Substitutions in an antibody Fv modelled against an Escherichia prophage protein

Target, an Escherichia prophage protein or one domain of it: MTELTKEQLIEEAKLKIAIAKCHPNSEMARVEGELFKIALASLVAEPAGKLHEYKPVGYQRLVDELTMLVKQLAWQLRKAKPGCKLPDKAMDYLERNGLISVEDVLR

Starting Fv, heavy and light variable domains: VH: EVQLQQSGAELVRPGALVKLSCKASGFTLKYSDTHWVKQRPEQGLEWIGWINPKRGKIIYDPRFRGKASITADTSSNTAYLQLSSLTSEDAAVYYCATYYKRGSEIEEYWGQGTTLTVSA VL: DIQMTQSPSSLFASLGGKVTITCKASQDIVNWIAWFQHKPGKGPRLLIHYSDVLEPGIPSRFSGSGSGRDYSFSISNLEPEDIATYYCLQILYLRTFGGGTKLEIK

Co-folded model of the target and the binder:
């Protein structure tokens, strides 16, 4: 029911990291400690973009190219079938995921 | 009234680092997309990249990777452009631009520009 | 990367006249192109989006057209306030400005 606050999540992450340090021979504790270090860094990060998700080599190029393809298809479909809502859904997906800027949405 | 106020002119040495700012008033940067644009005399405009603070996404033109670092501080409602290893090629006017969605409308705001001079 | 070749680099025109500026993309950009006006001392201003869609508040004497790789931008009934540099911008794959066209009125 009640969601934990950001501050509560930060304190829990710090506790879990500390617990992991107390069990240096436990592989499970070590893995959990590393996961909570990542979570803590994410929770305290400001401004946006300080922490980037790990991405394979060439991943950003692939995302950019797929974004380009979706933009091409969405525009062409909108012009071919003006009442179709699929272009709007596609562009909204791109926008919600930060793959296009808001001015790129179809109007 | 809505505006983007950019930091003042900078005079820096080659090899140095500079951080330019773009402060928003009248709207919240967290929910906006902020772009950075470079203008050198006689060479027109170049798009550097953009940031979406809420989604945590930053996209750069490949020519500016390693040169430019775009950040935003939502608590101060300010976007930043950091330029490293400065050369004479970096001397330019730098603009920030923000696009803000209000319902179905997109509002466009531009800063006044910041002049960067790199002394030889 | 997508290159944008804008022509001409400068124009001289008369009040009340018409000018046309072109941009050619290095590949089909499927009308994902915008046109900007830039006056000294101010930030650029978006005029046209999606090749031919005027932004709110932009006079109808501004127009755009084109498809594929070839796009045009025109200003009719030129007024003194139209003195500026104009840029195309492709927005299909990242963003690339054209080289700009400086418009002066004789």
């Amino acid at each position: 029911m009640t969601e934990l606050t950001k501050e509560q999540l930060i304190e829990e992450a710090k506790l879990k990291i500390a617990i992991a340090k107390c069990h240096p021979n436990s592989e499970m504790a070590r893995v959990e400690g590393e996961l909570f270090k990542i979570a803590l860094a994410s929770l305290v990060a400001e401004p946006a973009g300080k922490l980037h998700e790990y991405k394979p080599v060439g991943y950003q190029r692939l995302v950019d190219e797929l974004t380009m393809l979706v933009k091409q298809l969405a525009w062409q479909l909108r012009k071919a079938k003006p009442g179709c809502k699929l272009p709007d859904k596609a562009m909204d997906y791109l926008e919600r995921n930060g793959l296009i800027s808001v001015e790129d949405v179809l109007r | 009234e809505v505006q983007l106020q950019q930091s003042g002119a900078e005079l820096v040495r080659p090899g140095a680092l500079v951080k330019l700012s773009c402060k928003a008033s009248g709207f919240t940067l967290k929910y906006s997309d902020t772009h950075w644009v470079k203008q050198r005399p006689e060479q027109g405009l170049e798009w550097i990249g953009w940031i979406n603070p809420k989604r945590g996404k930053i996209i750069y033109d490949p020519r500016f990777r390693g040169k430019a670092s775009i950040t935003a501080d939502t608590s101060s409602n300010t976007a930043y452009l950091q330029l490293s290893s400065l050369t004479s090629e970096d001397a330019a006017v730098y603009y920030c631009a923000t696009y803000y969605k209000r319902g179905s409308e997109i509002e466009e705001y531009w800063g006044q520009g910041t002049t960067l001079t790199v002394s030889a | 990367d997508i290159q944008m070749t804008q022509s001409p680099s400068s124009l001289f025109a008369s009040l009340g006249g018409k000018v046309t500026i072109t941009c050619k993309a290095s590949q089909d950009i499927v009308n994902w192109i915008a046109w900007f006006q830039h006056k000294p001392g101010k930030g650029p201003r978006l005029l046209i989006h999606y090749s031919d869609v005027l932004e709110p508040g932009i006079p109808s004497r501004f127009s755009g057209s084109g498809s594929g790789r070839d796009y045009s931008f025109s200003i009719s009934n030129l007024e003194p306030e139209d003195i500026a540099t104009y840029y195309c911008l492709q927005i299909l794959y990242l963003r690339t400005f054209g080289g700009g066209t400086k418009l002066e009125i004789k």

The site comprises a helical face of the target, including Asp64, Met68, Lys71, Gln72 and Trp75, and a partly helical stretch from Glu95 to Arg107. In the starting design, the light chain covers the helical face, the heavy chain meets target Glu95 to Val102, and both converge on target Glu103. Residues are numbered sequentially along each chain, and those labelled heavy or light belong to the Fv. Every structure and every effect on binding described here is computed, not measured. Each trial is built on and compared with the template, the best design up to that point.

Trial 1 combines heavy p.Trp50Phe with light p.Leu92Phe and is predicted to be neutral, leaving the template unchanged. The smaller ring at heavy 50 keeps target Ser101 but gives up Gly98 and Ile100. Light Phe92 stays on target Met68 and exchanges Gln72 for packing and a backbone hydrogen bond with Lys71. Gains and losses may roughly cancel.

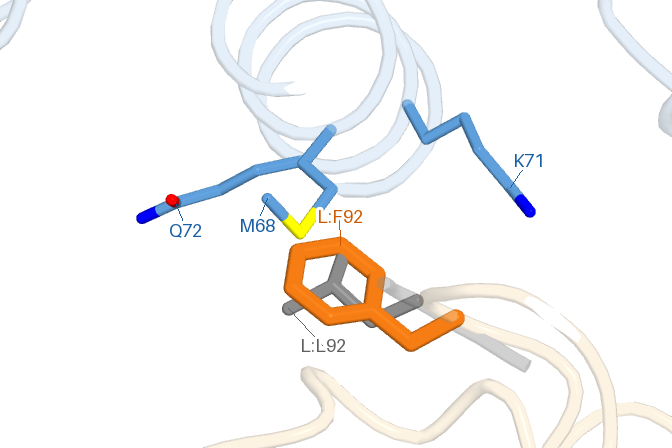
Light p.Leu92Phe beside target Met68, Lys71 and Gln72, with the old side chain gray, the new one orange and the target blue. Here and below, any dashes link polar atoms that lie close in one sampled model; the text follows the consensus of the predictions, so the two can differ.

In trial 2, heavy p.His35Asn with light p.Leu92Pro is computed to be strongly unfavorable. The variant yields no reliable complex, so any explanation rests on the template, where heavy His35 hydrogen-bonds to target Ser101 and Glu103 and light Leu92 lies against Met68 and Gln72. Asparagine may be too short to reach those partners, and proline may distort light CDR3.

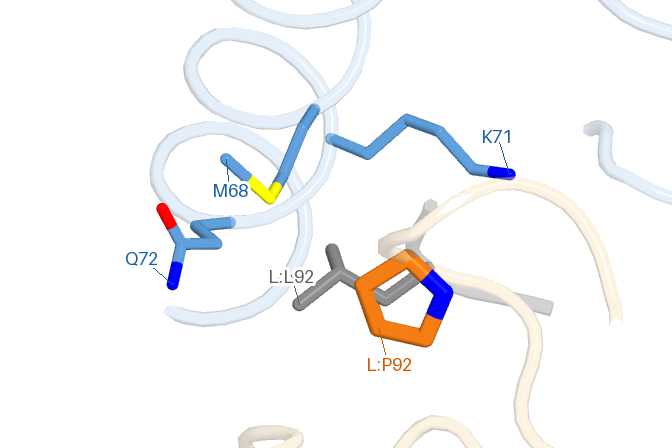
Light p.Leu92Pro superimposed on the earlier design's pose, with target Met68, Lys71 and Gln72.

Trial 3, heavy p.Lys57Tyr with heavy p.Tyr99Leu, gives a poorer predicted binder. The contact at heavy 57 shifts from target Gly98 to Leu99, while heavy Leu99 keeps target Glu103 and adds Val102. Heavy His35, however, loses its hydrogen bond to Glu103, a polar anchor that the added packing may not replace.

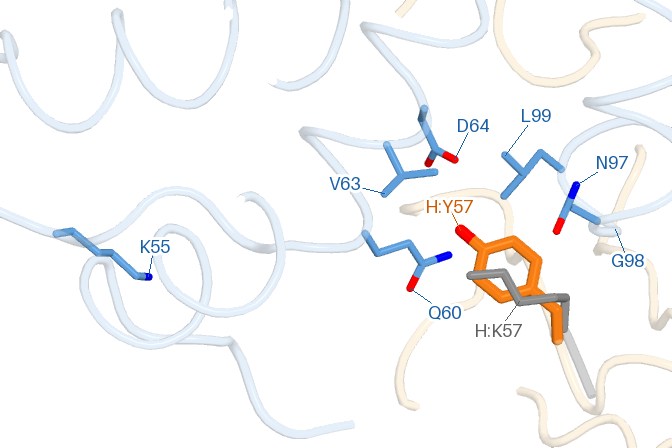
Heavy p.Lys57Tyr with nearby target residues, including Asn97, Gly98 and Leu99.

Trial 4 introduces light p.Val30Ala and p.Asn31Ile, is expected to enhance affinity greatly, and becomes the template. In light CDR1, Val30 packs against target Gln72, Trp75 and Gln76, whereas Ala30 only grazes Trp75. Ile31 meets Trp75 as asparagine does, but offers the indole a nonpolar surface that plausibly suits it better. Farther away, heavy Ile59 reaches target Leu99 and heavy Arg65 forms a salt bridge with Asp64, suggesting that the whole Fv settles differently. The two substitutions cannot be credited separately.

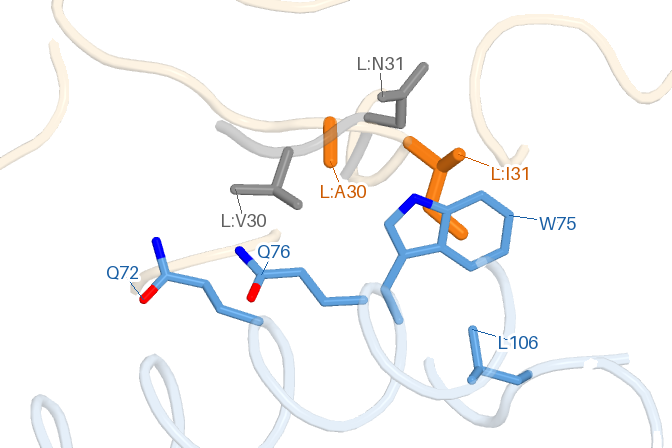
Light p.Val30Ala and p.Asn31Ile with target Gln72, Trp75, Gln76 and Leu106.

Trial 5 makes heavy p.Asp33Ser, heavy p.Arg55Leu and light p.Glu55Tyr; the set is predicted to be beneficial and is carried forward. Heavy Ser33 preserves the hydrogen bonds to target Ser101 and the Val102 backbone, adds packing on Val102, and removes a negative charge from the neighborhood of Glu103. Heavy Leu55 retains only Asn97, giving up arginine's backbone hydrogen bonds and its salt bridge to target Glu95. Light Tyr55 abandons a salt bridge to target Arg107. These ion pairs may be worth little, as is common where water competes for them.

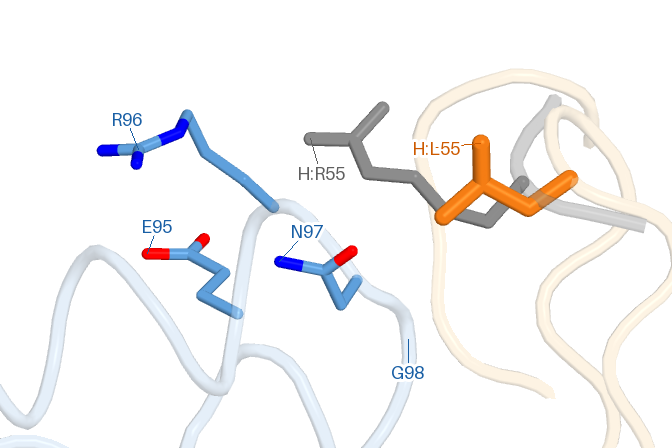
Heavy p.Arg55Leu with target Glu95, Arg96, Asn97 and Gly98.

With heavy p.Ile106Leu and light p.Trp32Phe, the trial 6 variant is predicted to bind worse, and the template stands. Heavy Leu106 adds target Val102 to its contact with Glu103. Light Phe32 keeps target Lys71 and Leu106 but trades Met91 for Trp75. The larger indole may fill the space between these residues more completely, although the heavy substitution could also be responsible.

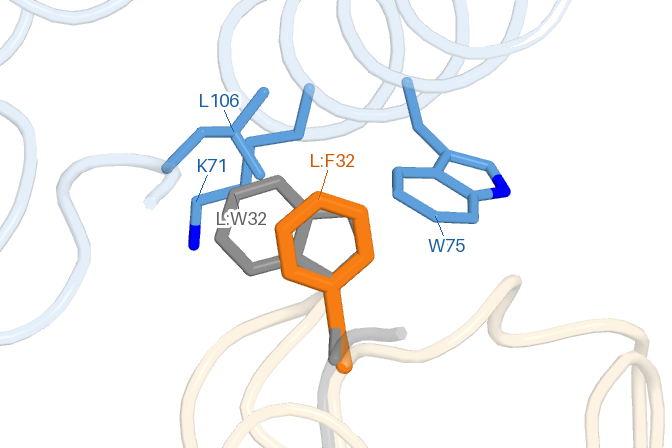
Light p.Trp32Phe with target Lys71, Trp75 and Leu106, the old binder superimposed on the new pose.

Trial 7 pairs heavy p.Tyr99Phe with light p.Leu94Gly and is expected to reduce affinity. Heavy Phe99 lies against target Glu103 much as tyrosine does. Glycine at light 94 removes the packing on target Asp64 and may loosen light CDR3, making it the likelier, though unproven, cause.

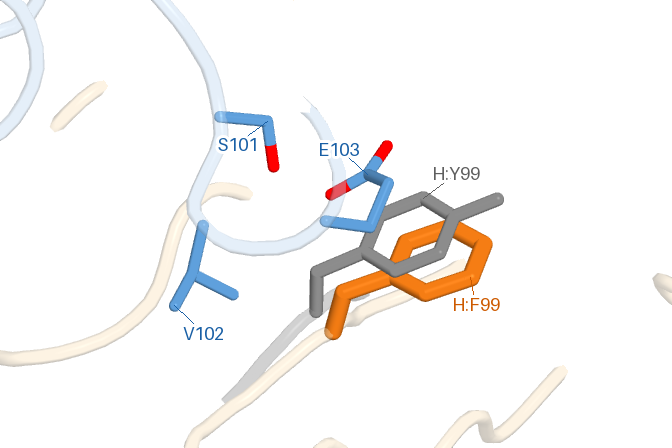
Heavy p.Tyr99Phe with target Ser101, Val102 and Glu103, the old binder superimposed on the new pose.

In trial 8, heavy p.Ser33Asn and p.Tyr99Leu together are predicted to be neutral and are not adopted. Heavy Asn33 still bonds to target Ser101 but loses Val102, and heavy Leu99 maintains the packing on Glu103. Leucine thus appears tolerable at heavy 99 here, which casts some suspicion on heavy Tyr57 in trial 3.

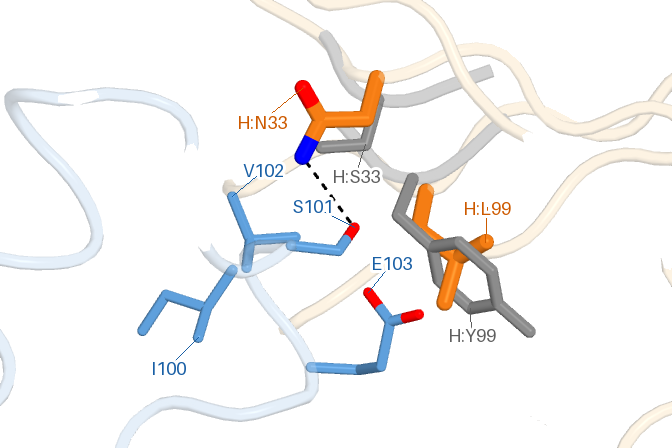
Heavy p.Ser33Asn and p.Tyr99Leu with target Ile100, Ser101, Val102 and Glu103.

Trial 9 combines heavy p.Ile106Leu with light p.Ile31Asn and p.Asp52Glu, and is computed to be unfavorable. The contact between heavy 106 and target Glu103 persists. Light Asn31 keeps target Trp75 but loses the contact that isoleucine makes with Arg107 in the template, and the longer Glu52 fails to sustain aspartate's salt bridge to that same arginine. The result fits a preference for isoleucine at light 31, but heavy Leu106, shared with trial 6, is also suspect.

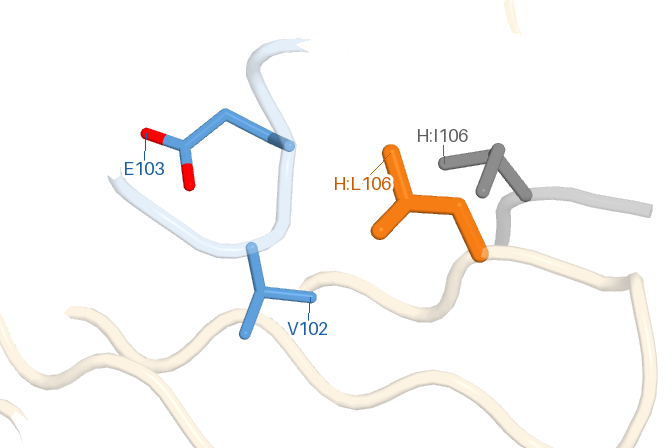
Heavy p.Ile106Leu with target Val102 and Glu103.

Light p.Ile31Lys and p.Ile91Leu, tested in trial 10, yield a poorer predicted binder. Light 91 keeps its hydrogen bond to target Lys71, which uses the Fv backbone and so needs no particular side chain. Lys31 holds neither target Trp75 nor Arg107. Lost nonpolar packing, perhaps with repulsion from the arginine, is a plausible reason.

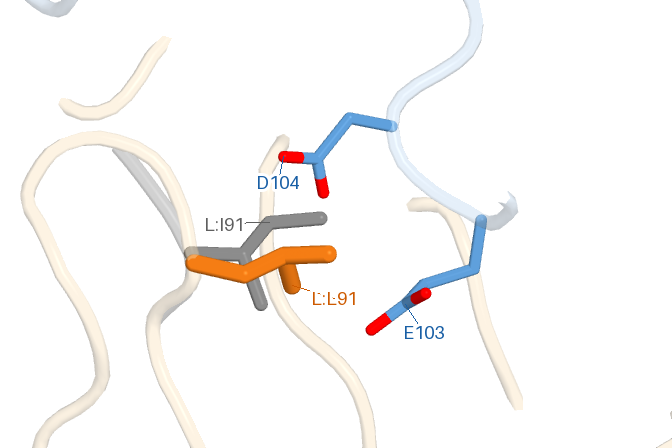
Light p.Ile91Leu with target Glu103 and Asp104.

Trial 11 brings together heavy p.Tyr99Arg, heavy p.Tyr100Phe and light p.Leu94Ile, and is predicted to be strongly deleterious. Heavy 100 remains at the fringe of target Val102, and light 94 stays on Asp64. Heavy Arg99 gains a salt bridge to target Glu103, but heavy His35 loses its hydrogen bond there, as in trial 3. Because light Arg95 already pairs with this glutamate, another cation may crowd the arrangement more than it helps.

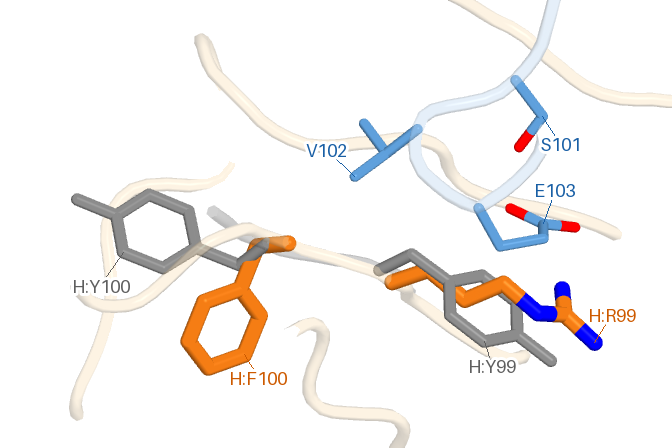
Heavy p.Tyr99Arg and p.Tyr100Phe with target Ser101, Val102 and Glu103.

For trial 12, heavy p.Tyr99Trp with light p.Ile91Leu, predicted binding is about the same, and the template is retained. Heavy Trp99 packs against target Val102 and Glu103 and hydrogen-bonds to the latter, without evident net benefit. Light Leu91 again keeps the backbone bond to target Lys71. Unless the two effects offset each other, this points to light Lys31 as the liability in trial 10.

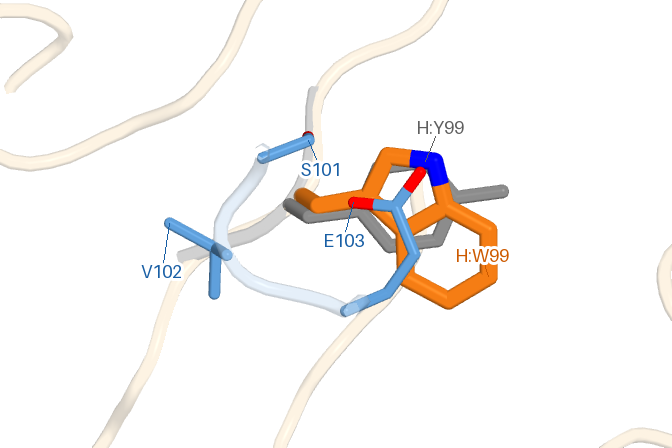
Heavy p.Tyr99Trp with target Ser101, Val102 and Glu103.

Trial 13 makes heavy p.Tyr99Asn, light p.Leu92His and light p.Arg95Lys, and is predicted to bind far worse. No dependable pose emerges, so the new contacts are unknown. In the template, heavy Tyr99 rests on target Glu103, light Leu92 covers Met68 and Gln72, and light Arg95 bridges Glu103 and Asp104. Making two packing residues more polar while altering that bridge may weaken both parts of the site at once.

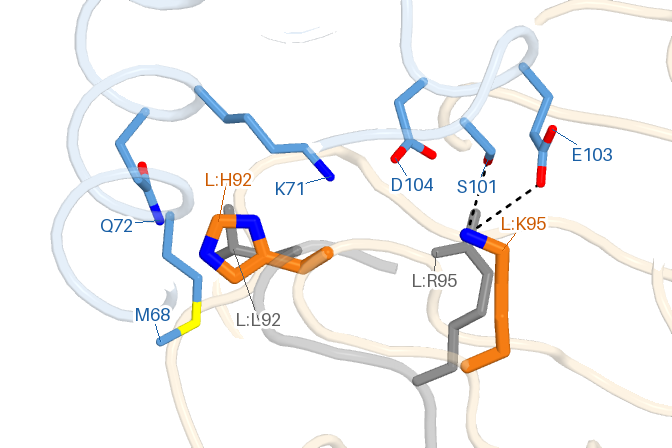
Light p.Leu92His and p.Arg95Lys with target Met68, Lys71, Gln72, Ser101, Glu103 and Asp104.

Trial 14 joins heavy p.Ser33Asn to heavy p.Lys57Arg and produces a better predicted binder, which becomes the template. Heavy Asn33 replaces serine's hydrogen bonds with one to the backbone of target Ile100, while still packing on Ser101. Lysine at heavy 57 contacts only target Gly98; arginine also covers Leu99 and bonds to the Asn97 backbone. Heavy Trp50 gains a bond to the Gly98 backbone. An exposed loop backbone suits such donors, and the neutral result with Asn33 in trial 8 hints that Arg57 matters, without isolating it.

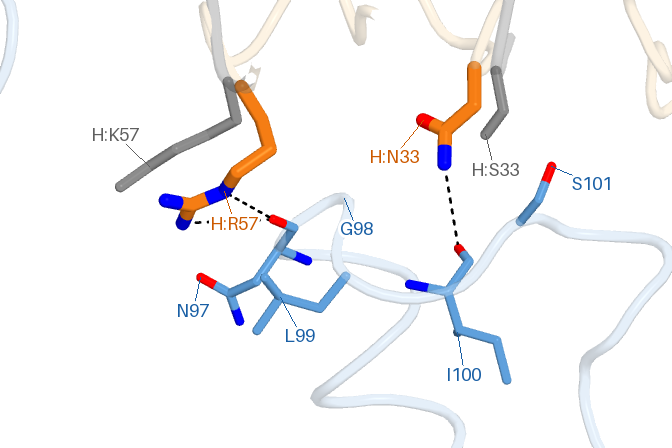
Heavy p.Lys57Arg and p.Ser33Asn with target Asn97 through Ser101, the old binder superimposed on the new pose.

In trial 15, heavy p.Ile59Pro with light p.His49Asn is predicted to be deleterious. Light Asn49, in the framework, preserves histidine's bond to the target Glu103 backbone. Heavy Pro59 leaves target Leu99 and only brushes Asp64. Heavy Arg57 gains a salt bridge to Asp64, but both it and heavy Trp50 lose their bonds to the target backbone, suggesting that proline disturbs the fit of heavy CDR2.

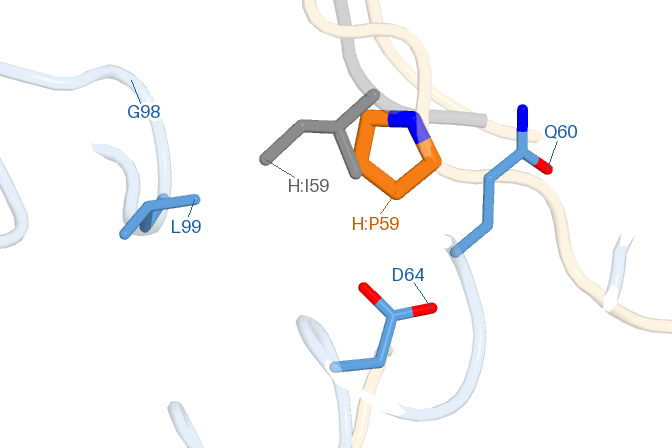
Heavy p.Ile59Pro with target Gln60, Asp64, Gly98 and Leu99.

Trial 16, comprising light p.Ile31Leu, p.Tyr55Asn and p.Arg95Lys, is expected to reduce affinity sharply. Leu31 loses target Trp75, so shape may matter there as well as hydrophobicity. Asn55 gives up only a marginal contact with target Glu103. Lys95 pairs with target Asp104 but not Glu103, probably because its single amino group cannot span both carboxylates as arginine's guanidinium does.

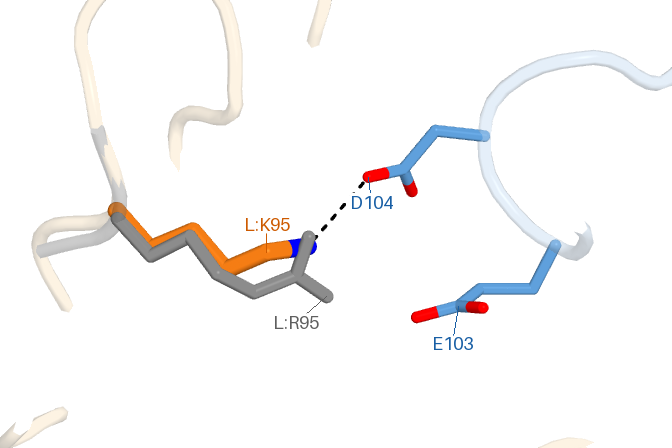
Light p.Arg95Lys with target Glu103 and Asp104.

The best design overall is that of trial 14, which has a confidently modelled interface and is predicted to bind far better than the start. It carries heavy p.Asp33Asn, p.Arg55Leu and p.Lys57Arg, and light p.Val30Ala, p.Asn31Ile and p.Glu55Tyr.

Final Fv: VH: EVQLQQSGAELVRPGALVKLSCKASGFTLKYSNTHWVKQRPEQGLEWIGWINPKLGRIIYDPRFRGKASITADTSSNTAYLQLSSLTSEDAAVYYCATYYKRGSEIEEYWGQGTTLTVSA VL: DIQMTQSPSSLFASLGGKVTITCKASQDIAIWIAWFQHKPGKGPRLLIHYSDVLYPGIPSRFSGSGSGRDYSFSISNLEPEDIATYYCLQILYLRTFGGGTKLEIK

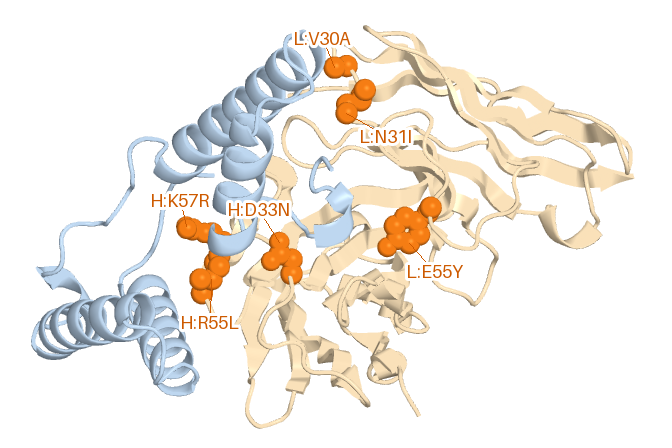
The final complex, with the target pale blue, the binder pale orange and side chains that differ from the start as orange spheres.

For this target, the predictions favor a polar center with nonpolar packing around it, although every trial changes several residues and single-position preferences are inferences. At the center, they favor light Arg95 across target Glu103 and Asp104, heavy His35 bonding to Ser101 and Glu103, and a bulky uncharged residue at heavy 99. Along target Asn97 to Ser101, they favor hydrogen-bond donors such as heavy Asn33, Trp50 and Arg57, with heavy Ile59 against target Leu99. On the helical face, they favor light Ala30 with Ile31 at Trp75, Trp32 between Lys71, Met91 and Leu106, and a large hydrophobic residue at light 92 over Met68. The salt bridges from position 55 of either chain appear dispensable. The predictions argue against proline at heavy 59 or light 92, glycine at light 94, lysine at light 31 or 95, and any added salt bridge that comes at the expense of established hydrogen bonds.